# Tuning a nanobody against a DUF2489 protein

The target was a DUF2489 domain-containing protein from Pseudomonadota bacteria. Its site was a mostly helical surface that mixed charged side chains with hydrophobic ones. All structures and binding effects described here were computed, not measured.

Target sequence: MNEGEILERSRLVSLAQAMLDGKLSFFEGAVQVLAIKNRMGRIAGGDPDFDAFVAIQSETDHLPLQAQWSLWAPEALARLEPEFKRTEEWARAFAPQACRKLIARFSSL

Starting nanobody, 115 residues: QLQLVESGGGLVQAGGSMRLSCAASRNVAFLPMGWHRQAPGKQRELVAKIEILRTDYADSVKGRFTISRDNTKNTVYLQMNSLKVEDTAVYYCAATRVSSEELYWGQGTQVTVSS

Predicted complex (target, then binder):
Amino acid sequence: MNEGEILERSRLVSLAQAMLDGKLSFFEGAVQVLAIKNRMGRIAGGDPDFDAFVAIQSETDHLPLQAQWSLWAPEALARLEPEFKRTEEWARAFAPQACRKLIARFSSL
Amino acid sequence: QLQLVESGGGLVQAGGSMRLSCAASRNVAFLPMGWHRQAPGKQRELVAKIEILRTDYADSVKGRFTISRDNTKNTVYLQMNSLKVEDTAVYYCAATRVSSEELYWGQGTQVTVSS
């Protein structure tokens, strides 16, 4: 396992922990987790440990990431707030366990 | 876009059993899913609902019907036991769009219970 892969595994664990700690939304975290998955290249498509994050991304593909909010009118963002909230409430039923599975899988070398 | 296709309906005698299937066009493992039914001249009613951690049933079917899912096949089932003539209806599969709370609907499958 090379240095780049070690760093990406550490980033996955940090993102999963941040979501568990409430410091990162499940919406934002799912996008970042899947970006890392895709960079690693050795994780097969359809890997069960990532399915929850794929589901979150699929249900939120119309919502702007925080980095994109400056491109949106404030009143448009305000109208989306109920959708952000419903998505987080929905994800809370399963995403914490998905985060713990990632930590367990990627914390060991 | 999500497509839902029901199957397994048909004729059955009262007291009999039947299993309905709902095939989804993509992964629905984390979506709230349900079965509804509409009898002639009546409004569509929720029969059973399955979420991540719970199932719920209409009072009229509790103890007789079981909702389940097989996420490896993207399929939701309704096992119907001890069928009654009043269970006769078109049965519809539904999935909840999480952000909007709108429902995706299948086209329905007829269940007819004869006495």

Numbering runs sequentially along each chain, not by an antibody scheme. On the target, Glu59, Asp61, His62, Glu83 and Arg86 supplied much of the site's polar character, while Ala52, Ala55, Trp90, Ala93 and Phe94 offered nonpolar surface. The nanobody met them with its binding loops, CDR1, CDR2 and CDR3. Each mutant was built from, and compared with, the best design up to that point, called the working design.

1. Due to V98Y, the predicted interaction was severely undermined. Val98 in CDR3 had rested against the target's Trp90 while its backbone hydrogen-bonded to target Glu59. With tyrosine, the nanobody could not be placed reliably, perhaps because the ring was too large for a space that suited valine.

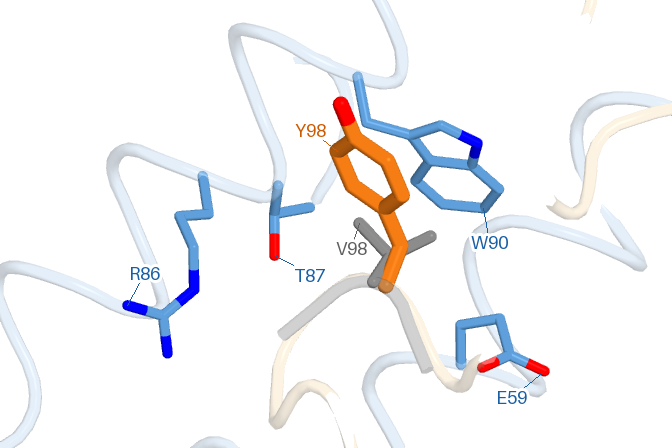
V98Y near target Glu59, Arg86 and Trp90, with the old side chain gray, the new one orange and target residues blue. Each close-up shows one of several predicted models, with close polar atoms joined by dashes; a bond that most other predictions lack is treated as absent in the text.

2. The V98R mutant probably bound far worse, according to the prediction, and no trustworthy arrangement of the complex emerged. Arginine put a long, charged side chain where valine had met the target's Trp90. Taken with tyrosine, this suggested a need for something compact and nonpolar, and Val98 stayed.

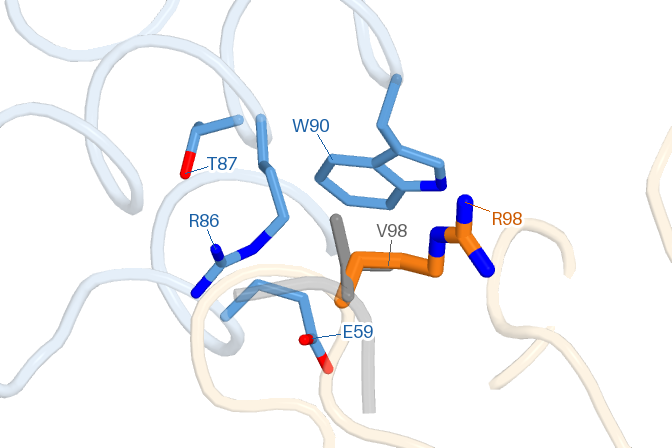
V98R with target Glu59, Arg86, Thr87 and Trp90.

3. For S100T, the model expected binding to rise, and this became the working design. Ser100 in CDR3 had only grazed the target's Arg86, whereas threonine also brushed target His62 and Glu83. Elsewhere, binder Phe30 lost its packing against target Trp90. Such light new contacts hardly explained the gain, though threonine's branched side chain may have steadied the loop.

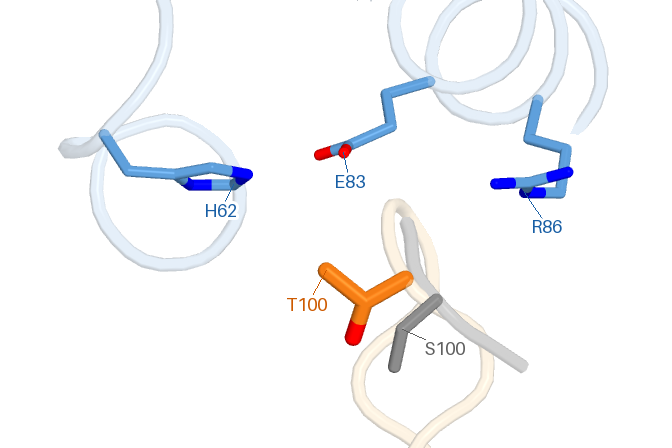
S100T beside target His62, Glu83 and Arg86.

4. Bottom line on T100W: poorer predicted binding. Tryptophan leaned on the target's His62, which threonine had merely skimmed, but other contacts shifted. Binder Arg26 left target Glu59 for Ser58 and Asp61, binder Arg97 lost its salt bridge to that aspartate, and binder Phe30 came off target Asp51. The bulky ring may have gained its contact by disturbing the wider fit.

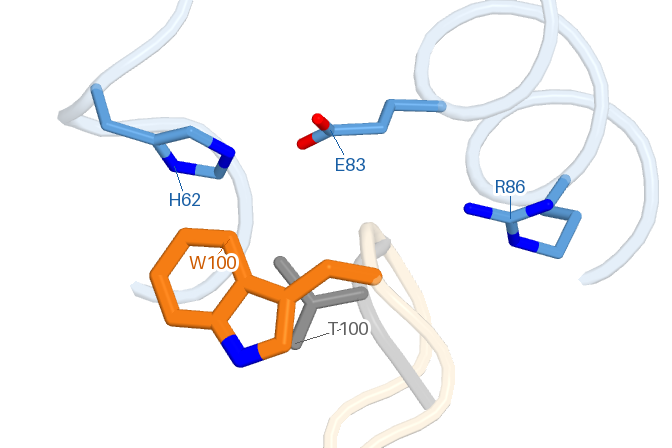
T100W beside target His62, Glu83 and Arg86.

5. With R97D in the binder, the complex was expected to form far less readily. Arg97 in CDR3 had made a salt bridge with the target's Asp61 and a hydrogen bond with its His62. The mutant had no dependable binding geometry, plausibly because aspartate brought a negative charge to an already acidic stretch of the target.

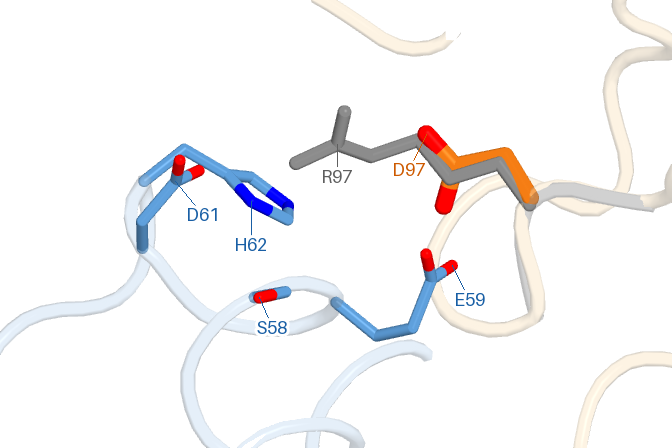
R97D laid onto the earlier design's pose, with target Ser58, Glu59, Asp61 and His62.

6. P32L was evaluated for its effect on binding, and the computed call was strongly unfavorable. Pro32 in CDR1 had no lasting contact with the target, yet leucine left the nanobody's placement uncertain. The contacts offered no explanation, although proline restricts the backbone and may have held the loop in a useful shape.

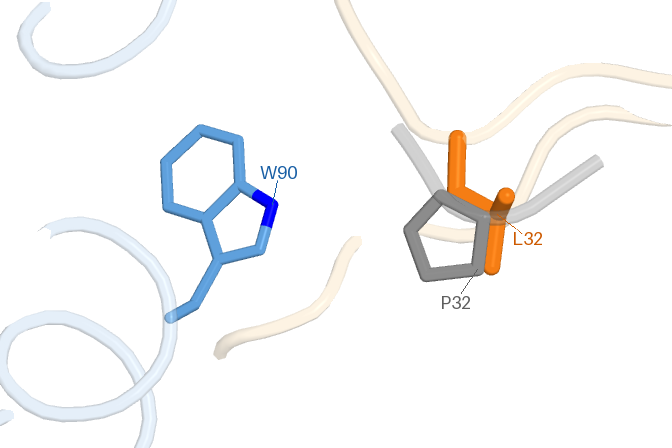
P32L with target Trp90.

7. Due to R26E, F30V, L31F and R97P together, the modelled interaction was greatly weakened, and no convincing complex was found. In CDR1, Arg26 had paired with target Glu59 and Leu31 had packed against it, while Phe30 lay among target Asp51, Ala52, Ala55 and Phe94. The replacements reversed a charge, shrank one hydrophobic side chain, enlarged another and removed the arginine that held target Asp61 and His62. No single one could be blamed.

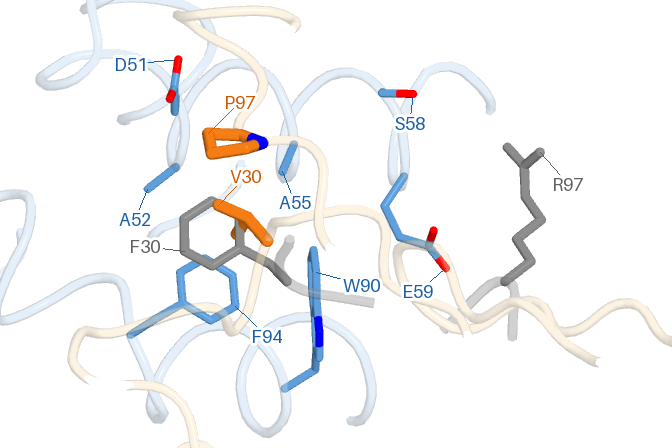
F30V and R97P with target residues including Ala55, Glu59, Trp90 and Phe94.

8. The mutant combining R26H, L31F, R97I and S99T probably bound far worse, as the prediction settled on no reliable pose. Binder Ser99 had hydrogen-bonded to the target's His62 and Glu59 backbone, and threonine added bulk there, as phenylalanine did at binder position 31. Losing the arginines that paired with target Glu59 and Asp61 was a plausible cause, but the effects could not be separated.

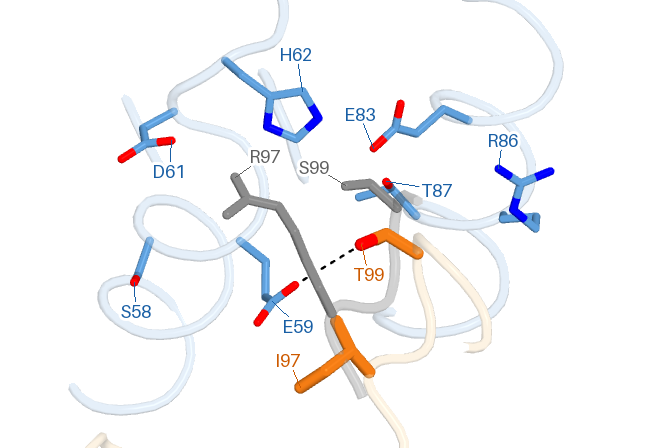
S99T and R97I with target residues including Glu59, Asp61, His62 and Arg86.

9. For I52V, L53N, R54K and S99A, the model expected binding to rise, and all four entered the working design. In CDR2, Val52 kept isoleucine's contact with target Phe94, Asn53 just reached target Ala93, and Lys54 stayed unengaged, like the arginine before it. In CDR3, Ala99 gave up serine's hydrogen bonds to target Glu59 and His62, kept the backbone bond to target Arg86 and settled against target Glu83. A small methyl group may have fitted more comfortably, but the credit belonged to the set.

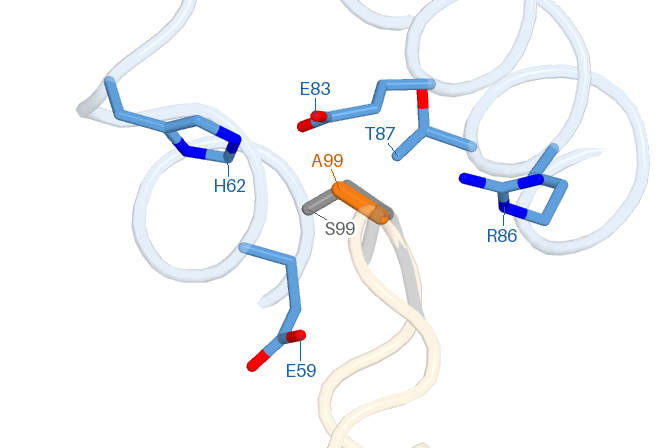
S99A among target Glu59, His62, Glu83, Arg86 and Thr87.

10. Bottom line on R26K: predicted binding essentially unaffected. In this working design, binder Arg26 only brushed the target's Ser58, and lysine made no persistent contact. The positive charge remained and little contact was lost, which probably explained the tolerance. Arginine was retained.

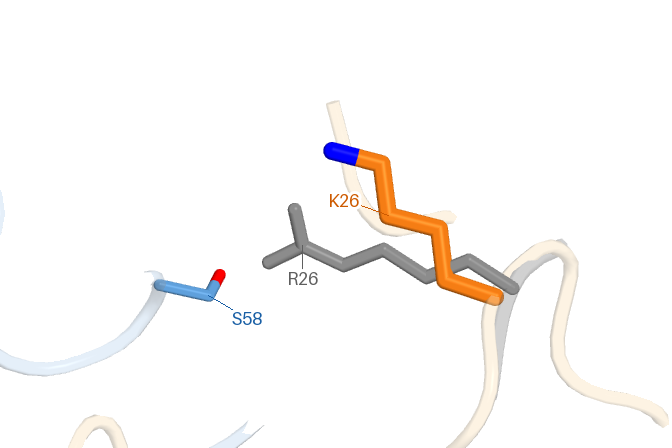
R26K near target Ser58.

11. With E101Q, the complex was expected to form about as readily. Glu101 in CDR3 had both packed against the target's Arg86 and formed a salt bridge with it. Neutral glutamine kept only the packing, suggesting that the charge pairing added little. The working design was unchanged.

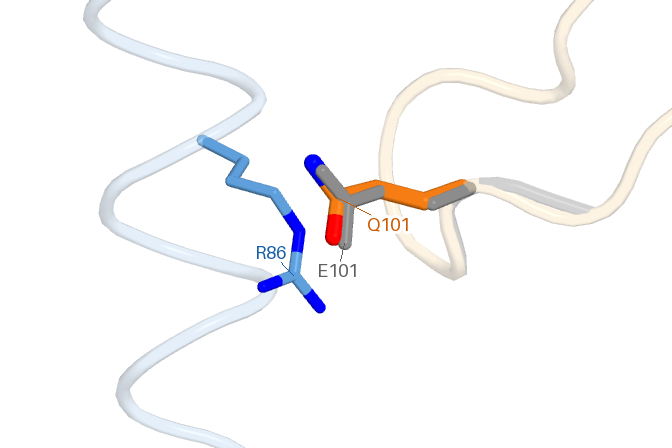
E101Q beside target Arg86.

12. A99N was assessed for its effect on binding, and the prediction was strongly unfavorable. Asparagine kept alanine's contacts with target Glu83 and Arg86 and added hydrogen bonds to the target's His62 and Glu59 backbone. Binder Glu101 lost its salt bridge to target Arg86, although E101Q had suggested that this alone mattered little. Fitting a larger polar group here, and stripping away its water, may have cost more than the new bonds returned.

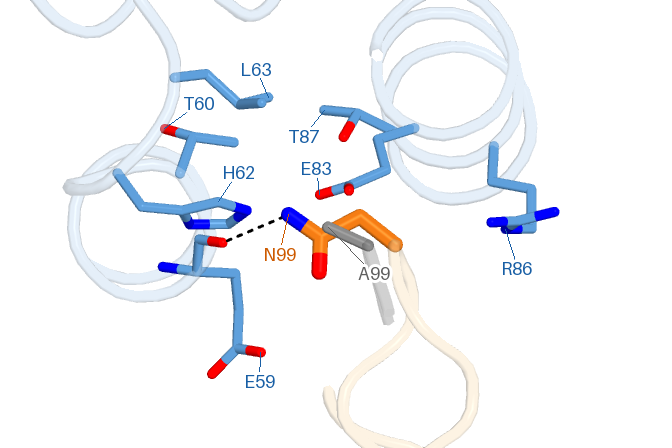
A99N among target residues including Glu59, His62, Glu83 and Arg86.

13. With E101L, the predicted interaction was largely undisturbed. Leucine could not form glutamate's salt bridge, but it still lay against the target's Arg86. Arginine has a hydrocarbon stem as well as a charged tip, so a nonpolar neighbor can suit it too. With no clear gain, binder Glu101 stayed.

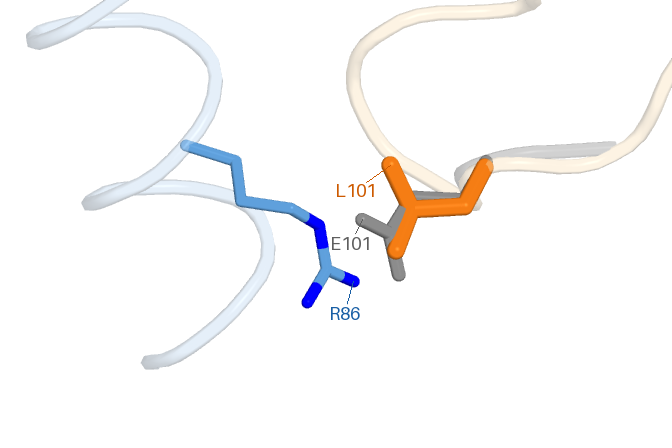
E101L beside target Arg86.

14. The mutant carrying V28I, N53D, K54R and E101G was predicted to bind worse. Binder positions 28 and 54 had no regular target contact before or after, and Asp53 lost asparagine's faint touch on target Ala93. Binder Gly101, lacking a side chain, scarcely reached target Arg86. Lost packing or a looser CDR3 could explain the decline, but the glycine was never tested alone.

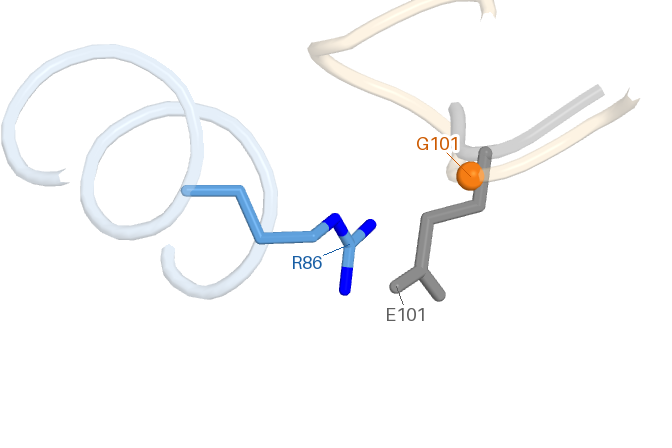
E101G beside target Arg86.

15. For A99Y, the model expected binding to fall sharply and could not position the nanobody with confidence. Binder Ala99 had sat against the target's Glu83, with its backbone bonded to target Arg86. Like the asparagine result, this pointed to a tight space with little room for a larger side chain.

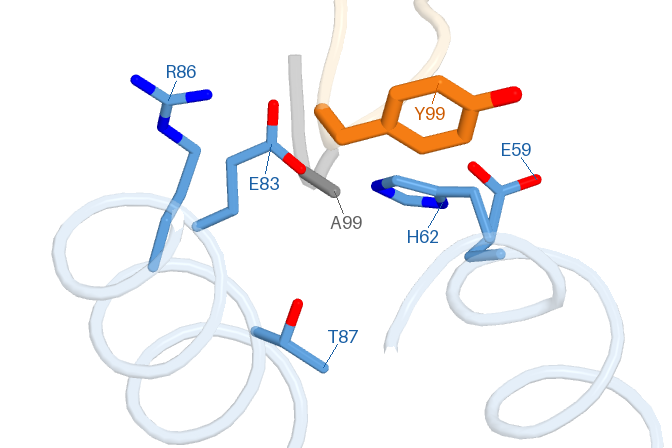
A99Y with target Glu59, His62, Glu83, Arg86 and Thr87.

16. Bottom line on L103E: improved predicted binding, and a new working design. Neither leucine nor glutamate at this CDR3 position made steady contact with the target. Elsewhere, binder Arg26 gained hydrogen bonds to target Ser58 and a salt bridge to target Asp61, and binder Asn27 met target Ala55. Binder Phe30, Leu31 and Ala99 lost packing against target Asp51, Glu59 and Glu83, respectively. The benefit seemed indirect, perhaps arising from a shift in how the loops sat.

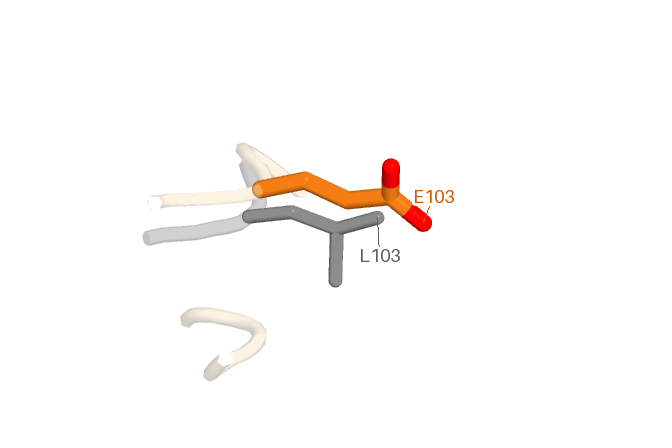
L103E, with no target residue close enough to be drawn.

The best design overall carried I52V, L53N, R54K, S99A, S100T and L103E. It was predicted to bind far better than the starting nanobody, and its interface was modelled with confidence.

Final sequence: QLQLVESGGGLVQAGGSMRLSCAASRNVAFLPMGWHRQAPGKQRELVAKIEVNKTDYADSVKGRFTISRDNTKNTVYLQMNSLKVEDTAVYYCAATRVATEEEYWGQGTQVTVSS

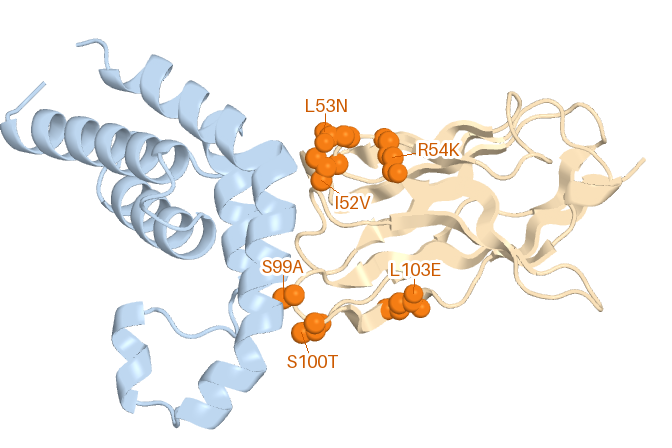
The whole final complex, with the target pale blue, the binder pale orange and side chains that differ from the start as orange spheres.

For this target, the predictions favored a CDR3 that brought its backbone up to the target's Glu59 and Arg86. Binder Val98 and Ala99 both hydrogen-bonded to those residues through the main chain, with valine also resting on target Trp90, so a compact nonpolar side chain appeared best at each. Beside them, binder Arg97 supplied positive charge to the acidic stretch, pairing with target Glu59 in the final model. Threonine did better than serine or tryptophan at binder position 100. Position 101 seemed to need packing against target Arg86 more than charge, since glutamate, glutamine and leucine fared alike, and glutamate was preferred to leucine at the noncontacting position 103.

The other loops covered the nonpolar surface. Binder Phe30 lay against target Ala52, Ala55, Trp90 and Phe94, binder Leu31 against target Trp90, and binder Val52 against target Ala93 and Phe94. These contacts argued for hydrophobic side chains, although none of these positions was changed alone. Binder Arg26 reached target Ser58 and Asp61, and lysine had been tolerated there in an earlier design.

The predictions argued against larger side chains at binder positions 98 and 99, tryptophan at 100, a negative charge at 97 and leucine in place of Pro32. Around the center of CDR3, they favored a small side chain that fitted over a larger one that offered extra hydrogen bonds.